# Side-chain swaps in a minibinder for a cobalamin-binding protein

A tyrosine on one of the target's helices stands out in this binding site, offering both an aromatic ring to lean on and a hydrogen bond to a binder's backbone. The target is a cobalamin-binding protein from Methanosarcinaceae, and the binder is a 67-residue miniprotein that meets it with two helices. All structures and binding effects described here are computed, not measured.

Target sequence: MNKNYMLEKLIDVVVKGDKYTAPDIANEALGEGIDPYEAIVNGLSKGMSILGNKYDNGEAYVPDLLLGTDAMYAGMDVLNPYLKVEDTNQSDTVVLGVIEGDIHDIGKSLVKTMVSISDFNVIDLGADVSPEDFVETAKEYGAKAISISSLMTTTMSGMETVIDILHEKDLRDSVKVIVGGAPVTEKFANKIGADSTQPDASKAASWLASNIK

Starting binder: SREESFKGLMGFIKRLILSGISAYTSGEISDAELQAIIDFYLPLYEYLAVLRPIAKRRDEEAEAAAN

Predicted structure:
């Protein structure tokens, strides 16, 4: 048995985008005694890095990346249960969602995305989220921030209710509150006692990175 | 190092996501097209972010064993 041979098979299955073979190769690597962490790092992830370089150089296309990503997911599903997992999450937690009575939109998806890629631990509550659920989730997970979105002026009062509940529970000083959405103005954010409002998802993520450390 | 490999891949996935956001804000793709990009790539980014501290610990263990 050759560790380098098994790692090359894992690389190859991702580069080829073969999600149907990837589980079998991952199981073979486990059977050969390869550390599942090593199989991910120097096998599956290296395969995706090779595809990324090919894409950057014009030698691969988006479909190749999608197929490679599917193969990587398939291999990781086999390997993940065998990782020795300790709770080492060092990222600060942000709870986010769309306020009660309001709907999910691309704007909230953008905020979630920008916050996630800024290396926060994001708990996404989705849409139509009660003020109580924002606070209870933040308390349960020790969140440093709550991000509340609203698309309609008729639902904006729920944002103030979140802040009121934080005060009632003596949690206001432990949690930053950032509010956003098309109807939300700086005047409104100040009126309800929010910590910030930002004009777009990128600036919201930047504000969080600067203010919840 | 093992952590650097995850960081590099996470950076590439981040660039793909940001490219999609840029295309959306310029009007080149629809809400649905951007949401599909996010739905496909963001879970991979988040999954790698979970594994990255494990990679850091494994690098530290390997360095300690070499001493």
């Amino acid at each position: 048995m050759n560790k380098n041979y098994m790692l090359e098979k894992l690389i190859d299955v991702v580069v080829k985008g073969d999600k149907y073979t990837a589980p079998d190769i991952a199981n073979e690597a486990l059977g050969e005694g390869i550390d599942p962490y090593e199989a991910i790092v120097n096998g599956l992830s290296k395969g995706m890095s090779i595809l990324g370089n090919k894409y950057d150089n014009g030698e691969a296309y988006v479909p190749d990346l999608l197929l490679g990503t599917d193969a990587m997911y398939a291999g990781m599903d086999v390997l993940n249960p065998y990782l020795k997992v300790e709770d080492t999450n060092q990222s600060d937690t942000v709870v986010l969602g769309v306020i009660e009575g309001d709907i999910h939109d691309i704007g909230k998806s953008l905020v979630k995305t920008m916050v996630s890629i800024s290396d926060f631990n994001v708990i996404d509550l989705g849409a139509d989220v009660s003020p109580e659920d924002f606070v209870e989730t933040a308390k349960e997970y020790g969140a440093k921030a709550i991000s509340i979105s609203s698309l309609m002026t008729t639902t904006m009062s729920g944002m103030e209710t979140v802040i009121d509940i934080l005060h009632e529970k003596d949690l206001r000083d432990s949690v930053k509150v950032i509010v956003g959405g098309a109807p939300v103005t700086e005047k409104f954010a100040n009126k309800i006692g929010a910590d910030s409002t930002q004009p777009d998802a990128s600036k919201a993520a930047s504000w969080l990175a600067s203010n919840i450390k | 190092s093992r952590e650097e490999s995850f960081k590099g891949l996470m950076g590439f996935i981040k660039r793909l996501i940001l490219s999609g956001i840029s295309a959306y804000t310029s009007g080149e793709i629809s809400d649905a097209e951007l949401q599909a990009i996010i739905d496909f790539y963001l879970p991979l980014y988040e999954y790698l972010a979970v594994l990255r501290p494990i990679a850091k610990r494994r690098d530290e263990e390997a360095e300690a064993a070499a001493n």

Each variant is built on the baseline, the best design so far, and compared with it. Every swap is in the binder.

1. Problem: What happens on changing glutamate 46 to phenylalanine in the second helix? Solution: The variant is predicted to bind much more weakly. Glutamate hydrogen bonds to the target's Ser116, whereas the variant cannot be placed reliably. A bulky, uncharged ring may be a poor match for this polar spot.

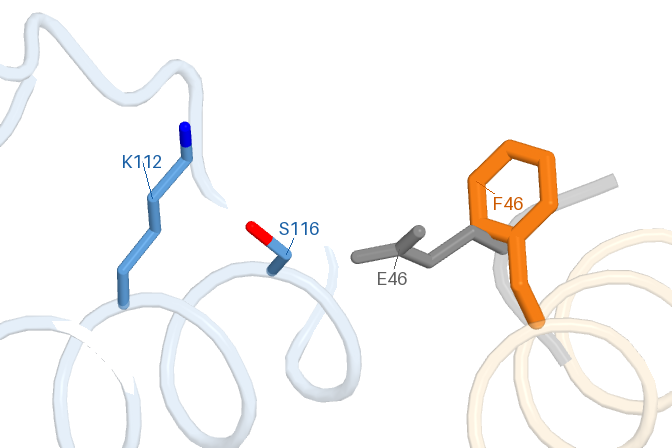
Glutamate 46 to phenylalanine near the target's Lys112 and Ser116, with the old side chain gray, the new one orange and target residues blue. Only one of the repeated predictions is pictured each time, with dashes for its possible hydrogen bonds; the description keeps to bonds found in a majority of the models.

2. Problem: What comes of pairing tyrosine 47 to isoleucine with arginine 58 to lysine, both in the second helix? Solution: The pair is predicted to be neutral, and the baseline stays. Isoleucine keeps tyrosine's contact with the target's Met76 but loses its hydrogen bond to Asn80. Lysine, like arginine, forms a salt bridge with the target's Asp35 and rests against Tyr37.

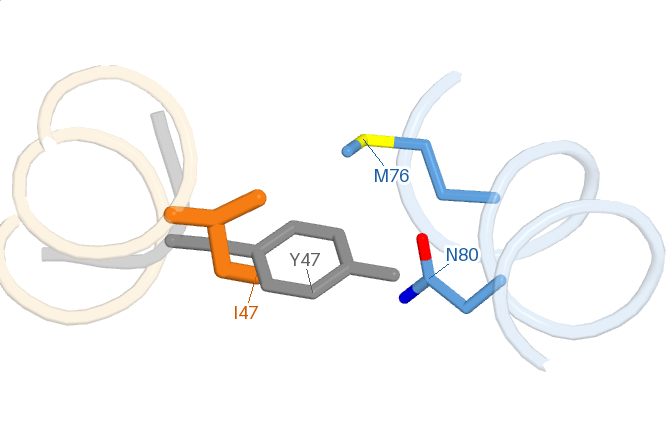
Tyrosine 47 to isoleucine beside the target's Met76 and Asn80.

3. Problem: How does isoleucine 38 to valine fare in the second helix? Solution: Computed binding goes down. Isoleucine lies against the target's Thr113. Valine is one carbon smaller and may fill that space less well, though the variant has no dependable modelled placement to confirm this.

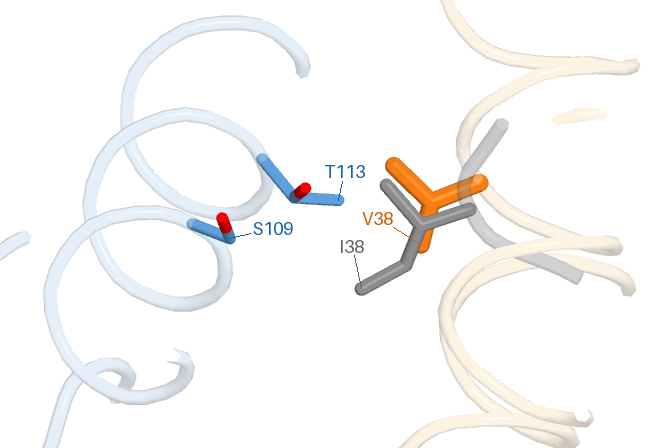
Isoleucine 38 to valine near the target's Ser109 and Thr113.

4. Problem: What about leucine 34 to valine, one turn earlier? Solution: Predicted affinity increases, and this variant becomes the baseline. Leucine touches the target's Ile106 and Leu110, while valine reaches only Ile106. The contacts do not explain the gain; perhaps the shorter side chain sits more easily against this nonpolar patch.

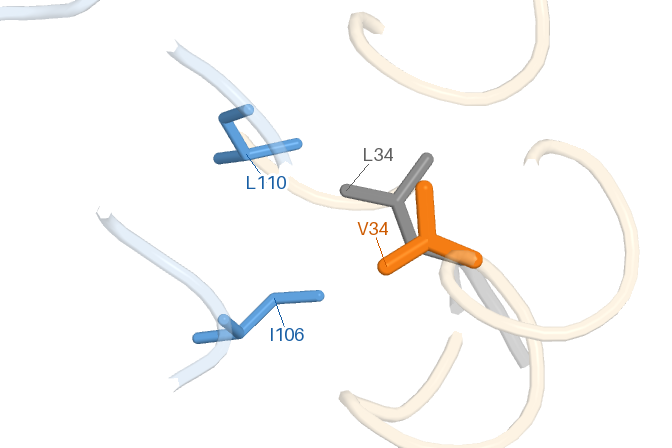
Leucine 34 to valine with the target's Ile106 and Leu110.

5. Problem: What follows from tyrosine 41 to glutamine plus tyrosine 45 to histidine in the second helix? Solution: The combination is predicted to be strongly deleterious. In the baseline, Tyr41 rests on the target's Leu66 and Thr69. Binder Tyr45 lies against the target's Ile117 and hydrogen bonds to both its backbone and Asp119. The variant's position is uncertain. Smaller, more polar side chains may fail to replace those contacts, but neither swap can be blamed individually.

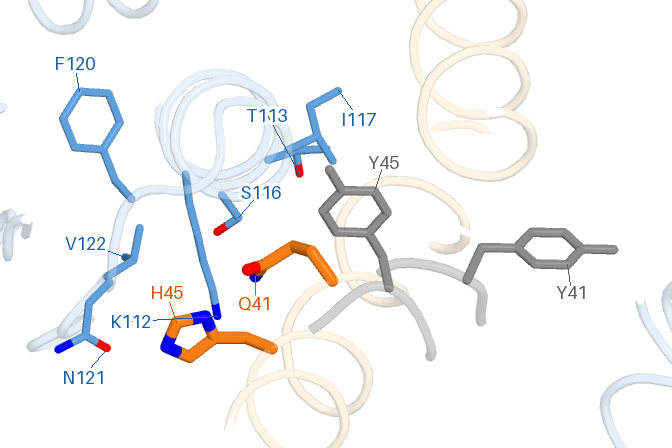
Tyrosine 41 to glutamine and tyrosine 45 to histidine, overlaid on the earlier design's pose, with target residues including Thr113, Ser116 and Ile117.

6. Problem: In the first helix, what do arginine 15 to lysine and leucine 18 to glutamine do together? Solution: Computed binding goes down sharply. Arginine forms a salt bridge with the target's Asp56, but the shorter lysine finds no lasting partner. Glutamine still touches the target's Met114 and Ile117, placing a polar amide where leucine offered hydrocarbon. Either change could be costly.

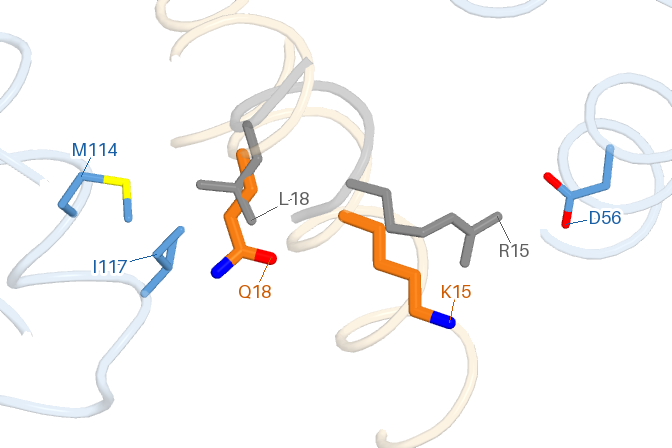
Arginine 15 to lysine and leucine 18 to glutamine with the target's Asp56, Met114 and Ile117.

7. Problem: What is the effect of leucine 44 to arginine in the second helix? Solution: Predicted affinity decreases greatly. Leucine nestles against the target's Met72 and Tyr73, and its backbone hydrogen bonds to that tyrosine. Arginine touches Thr69 and Tyr73 and forms a salt bridge with Asp70, but leaves Met72. Binder positions 40 and 44 both lose their backbone bonds to Tyr73. The new charge pair apparently cannot make up for leucine's fit.

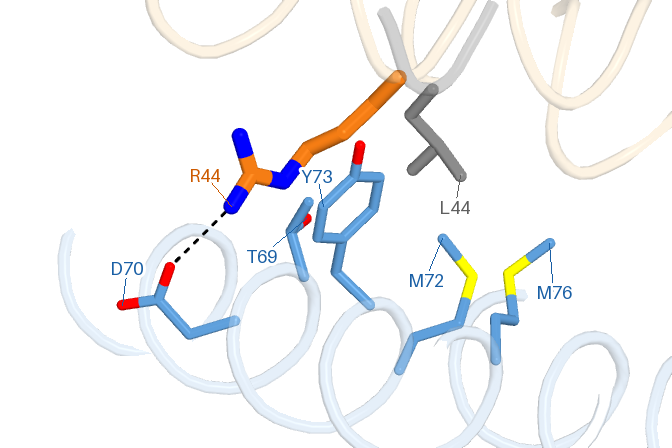
Leucine 44 to arginine among the target's Thr69, Asp70, Met72 and Tyr73.

8. Problem: What happens with one swap in each helix, serine 5 to leucine and tyrosine 47 to arginine? Solution: The variant is predicted to bind much more tightly, and both swaps join Val34 in the baseline. Serine only grazes the target's Ser49, whereas leucine lies across Val41, Ser45 and Lys46. Arginine gives up tyrosine's contacts with the target's Ile40 and Asn80, keeps Met76, and adds Tyr73 and a salt bridge to Asp77. Binder Leu51 also gains a backbone hydrogen bond to the target's Tyr37. Added packing and charge pairing may both help, but their shares cannot be separated.

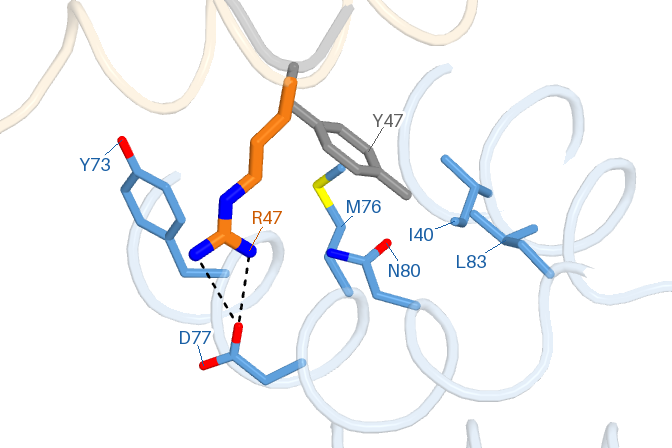
Tyrosine 47 to arginine with the target's Tyr73, Met76, Asp77 and Asn80.

9. Problem: What does leucine 18 to glutamine do on its own? Solution: The swap is predicted to be deleterious. Leucine touches the target's Met114 and Ile117, and glutamine retains only Ile117. This nonpolar patch seems to prefer a nonpolar partner, which may account for part of the loss in variant 6.

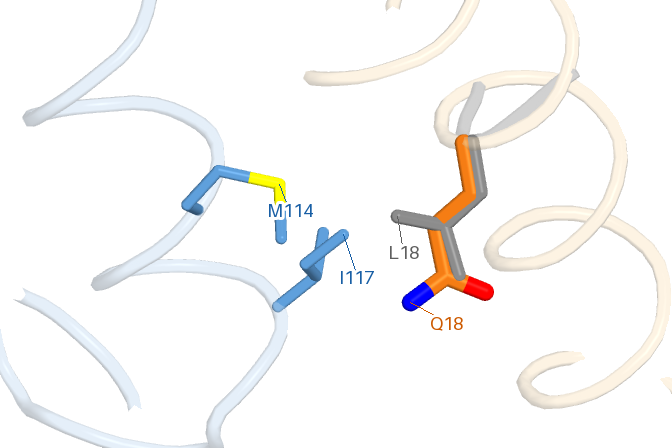
Leucine 18 to glutamine beside the target's Met114 and Ile117.

10. Problem: How does the design respond to phenylalanine 12 to aspartate in the first helix? Solution: It is predicted to bind far more weakly. The ring spans the target's Gly52, Tyr55, Asp56 and Leu65, and without it no trustworthy arrangement emerges. Aspartate is probably too small to cover that surface, and Asp56 may repel it.

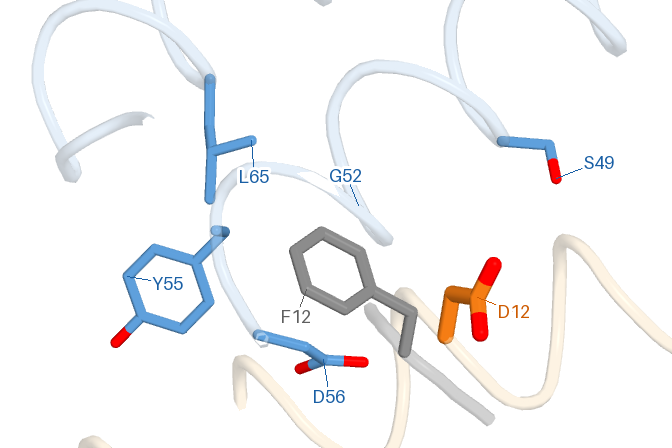
Phenylalanine 12 to aspartate near the target's Gly52, Tyr55, Asp56 and Leu65.

11. Problem: What does leucine 44 to arginine do on the current baseline? Solution: Computed binding again goes down steeply. This time arginine preserves the packing and backbone bond with the target's Tyr73, but makes no salt bridge. Binder Leu5 also slips off the target's Ser45 and Lys46. Both arginine variants lose the target's Met72, suggesting that a long, charged side chain fits poorly here.

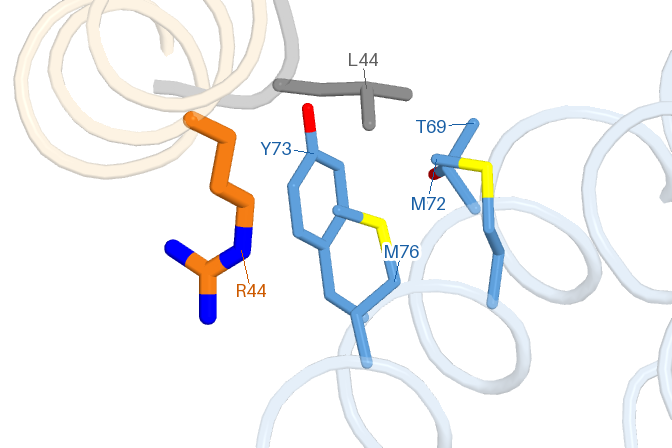
Leucine 44 to arginine with the target's Thr69, Met72, Tyr73 and Met76.

12. Problem: What results from glutamate 46 to aspartate? Solution: Predicted affinity is about the same, so glutamate stays. In this baseline it only brushes the target's Lys112 and Ser116, and aspartate only brushes Ser116. That suggests the loss in variant 1 owes more to ring bulk or missing charge than to one hydrogen bond.

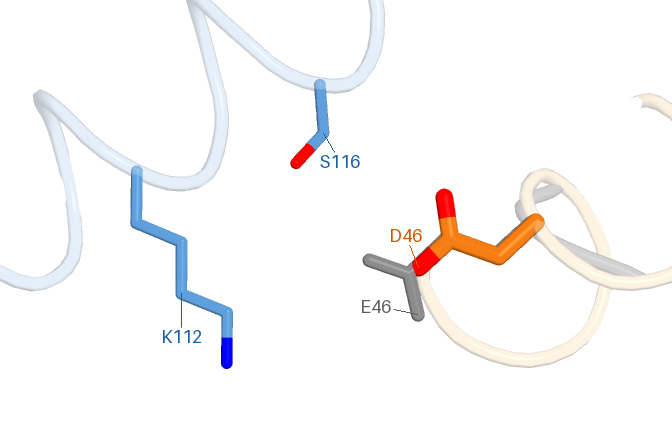
Glutamate 46 to aspartate near the target's Lys112 and Ser116.

13. Problem: How do arginine 2 to aspartate, in the first helix, and phenylalanine 40 to lysine, in the second, fare together? Solution: They are predicted to be neutral and are not carried forward. Position 2 trades a salt bridge with the target's Glu38 for a hydrogen bond to Tyr37, staying against Val41. Lysine keeps phenylalanine's contacts with the target's Leu66, Thr69 and Tyr73, and turns the Asp70 contact into a salt bridge. Elsewhere, salt bridges appear while binder Leu51 loses contacts, so gains and losses may cancel.

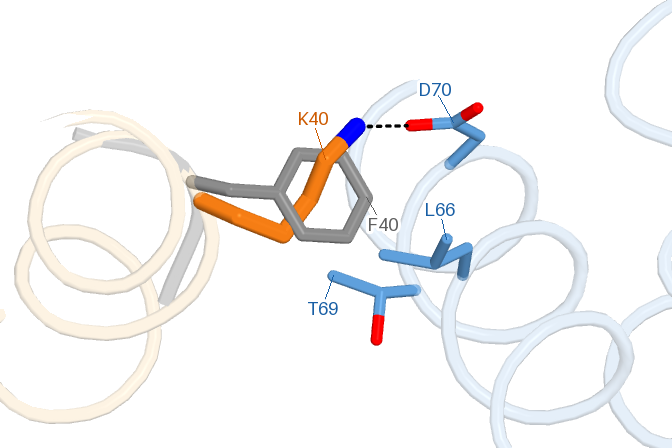
Phenylalanine 40 to lysine with the target's Leu66, Thr69 and Asp70.

14. Problem: What about leucine 44 to phenylalanine with arginine 57 to leucine, farther along the same helix? Solution: Predicted affinity decreases sharply. Phenylalanine keeps leucine's contacts and adds the target's Met48, while neither residue at 57 holds a steady contact. However, binder Phe12, Tyr41 and Pro43 lose the target's Asp56, Thr69 and Tyr73, respectively. The larger ring may crowd the interface, though the swap at 57 could also contribute.

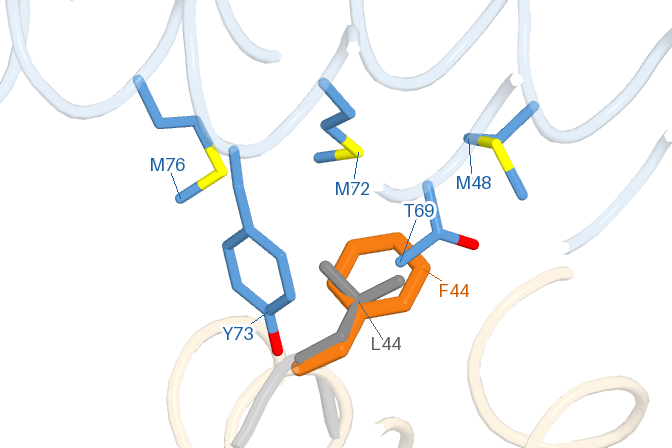
Leucine 44 to phenylalanine among the target's Met48, Met72 and Tyr73.

15. Problem: What happens with arginine 2 to histidine and arginine 47 to histidine? Solution: The variant is predicted to bind more weakly. Salt bridges to the target's Glu38 and Asp77 give way to hydrogen bonds with Asn42 and Asn80, respectively. Shorter and mostly uncharged, histidine is probably a poorer partner for these acids. Variant 13 tolerates losing Arg2, which hints at position 47, but neither variant isolates it.

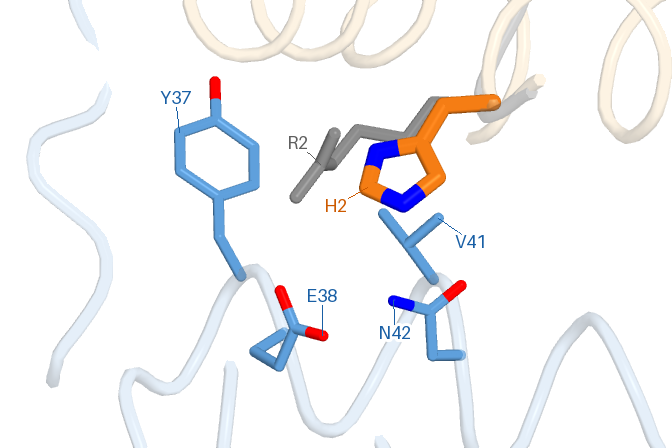
Arginine 2 to histidine near the target's Glu38, Val41 and Asn42.

16. Problem: What does alanine 55 to glutamine do in the second helix? Solution: Computed binding goes down. Alanine's backbone hydrogen bonds to the target's Tyr37, whereas glutamine only skims Tyr37 and Val41. Binder Leu51 also loses its backbone bond to Tyr37, and Arg58 its salt bridge to the target's Glu38. A small side chain may let the helix approach more closely.

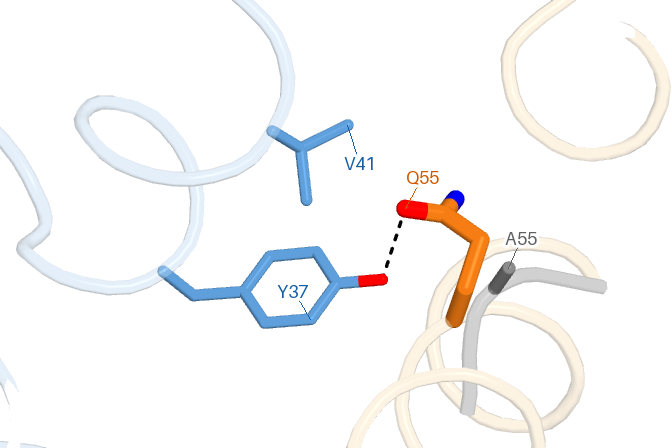
Alanine 55 to glutamine beside the target's Tyr37 and Val41.

The best design overall is variant 8, which carries serine 5 to leucine, leucine 34 to valine and tyrosine 47 to arginine. It is predicted to bind much more tightly than the start, with a confidently modelled interface.

Final binder: SREELFKGLMGFIKRLILSGISAYTSGEISDAEVQAIIDFYLPLYERLAVLRPIAKRRDEEAEAAAN

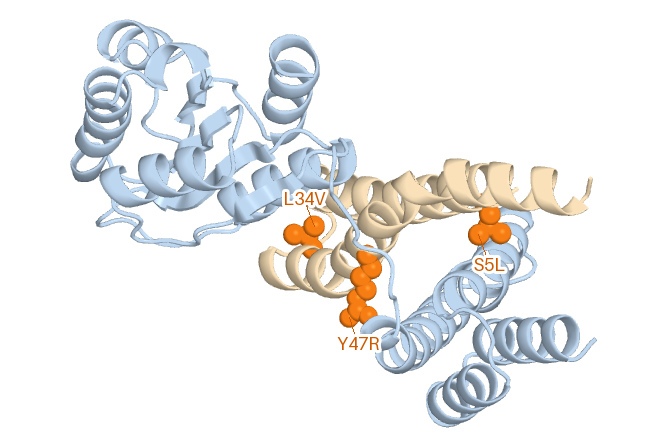
The whole final complex, with the target pale blue, the binder pale orange and side chains that differ from the start as orange spheres.

Against this target, the predictions favor well-fitted nonpolar side chains: binder Phe12 against the target's Tyr55 and Leu65, Leu18 against Met114 and Ile117, Val34 against Ile106, Ile38 against Thr113, and Leu44 against Met72 and Tyr73. They also favor a small residue at binder position 55 and accept either acid at 46. Paired swaps give less specific support to binder Leu5, Tyr41 and Tyr45, and to Arg15 and Arg47 opposite the target's Asp56 and Asp77.

The predictions disfavor aspartate at binder position 12, glutamine at 18 or 55, valine at 38, arginine at 44, and phenylalanine at 46 and possibly 44. An extra contact or salt bridge seems of little use when it disturbs the surrounding fit.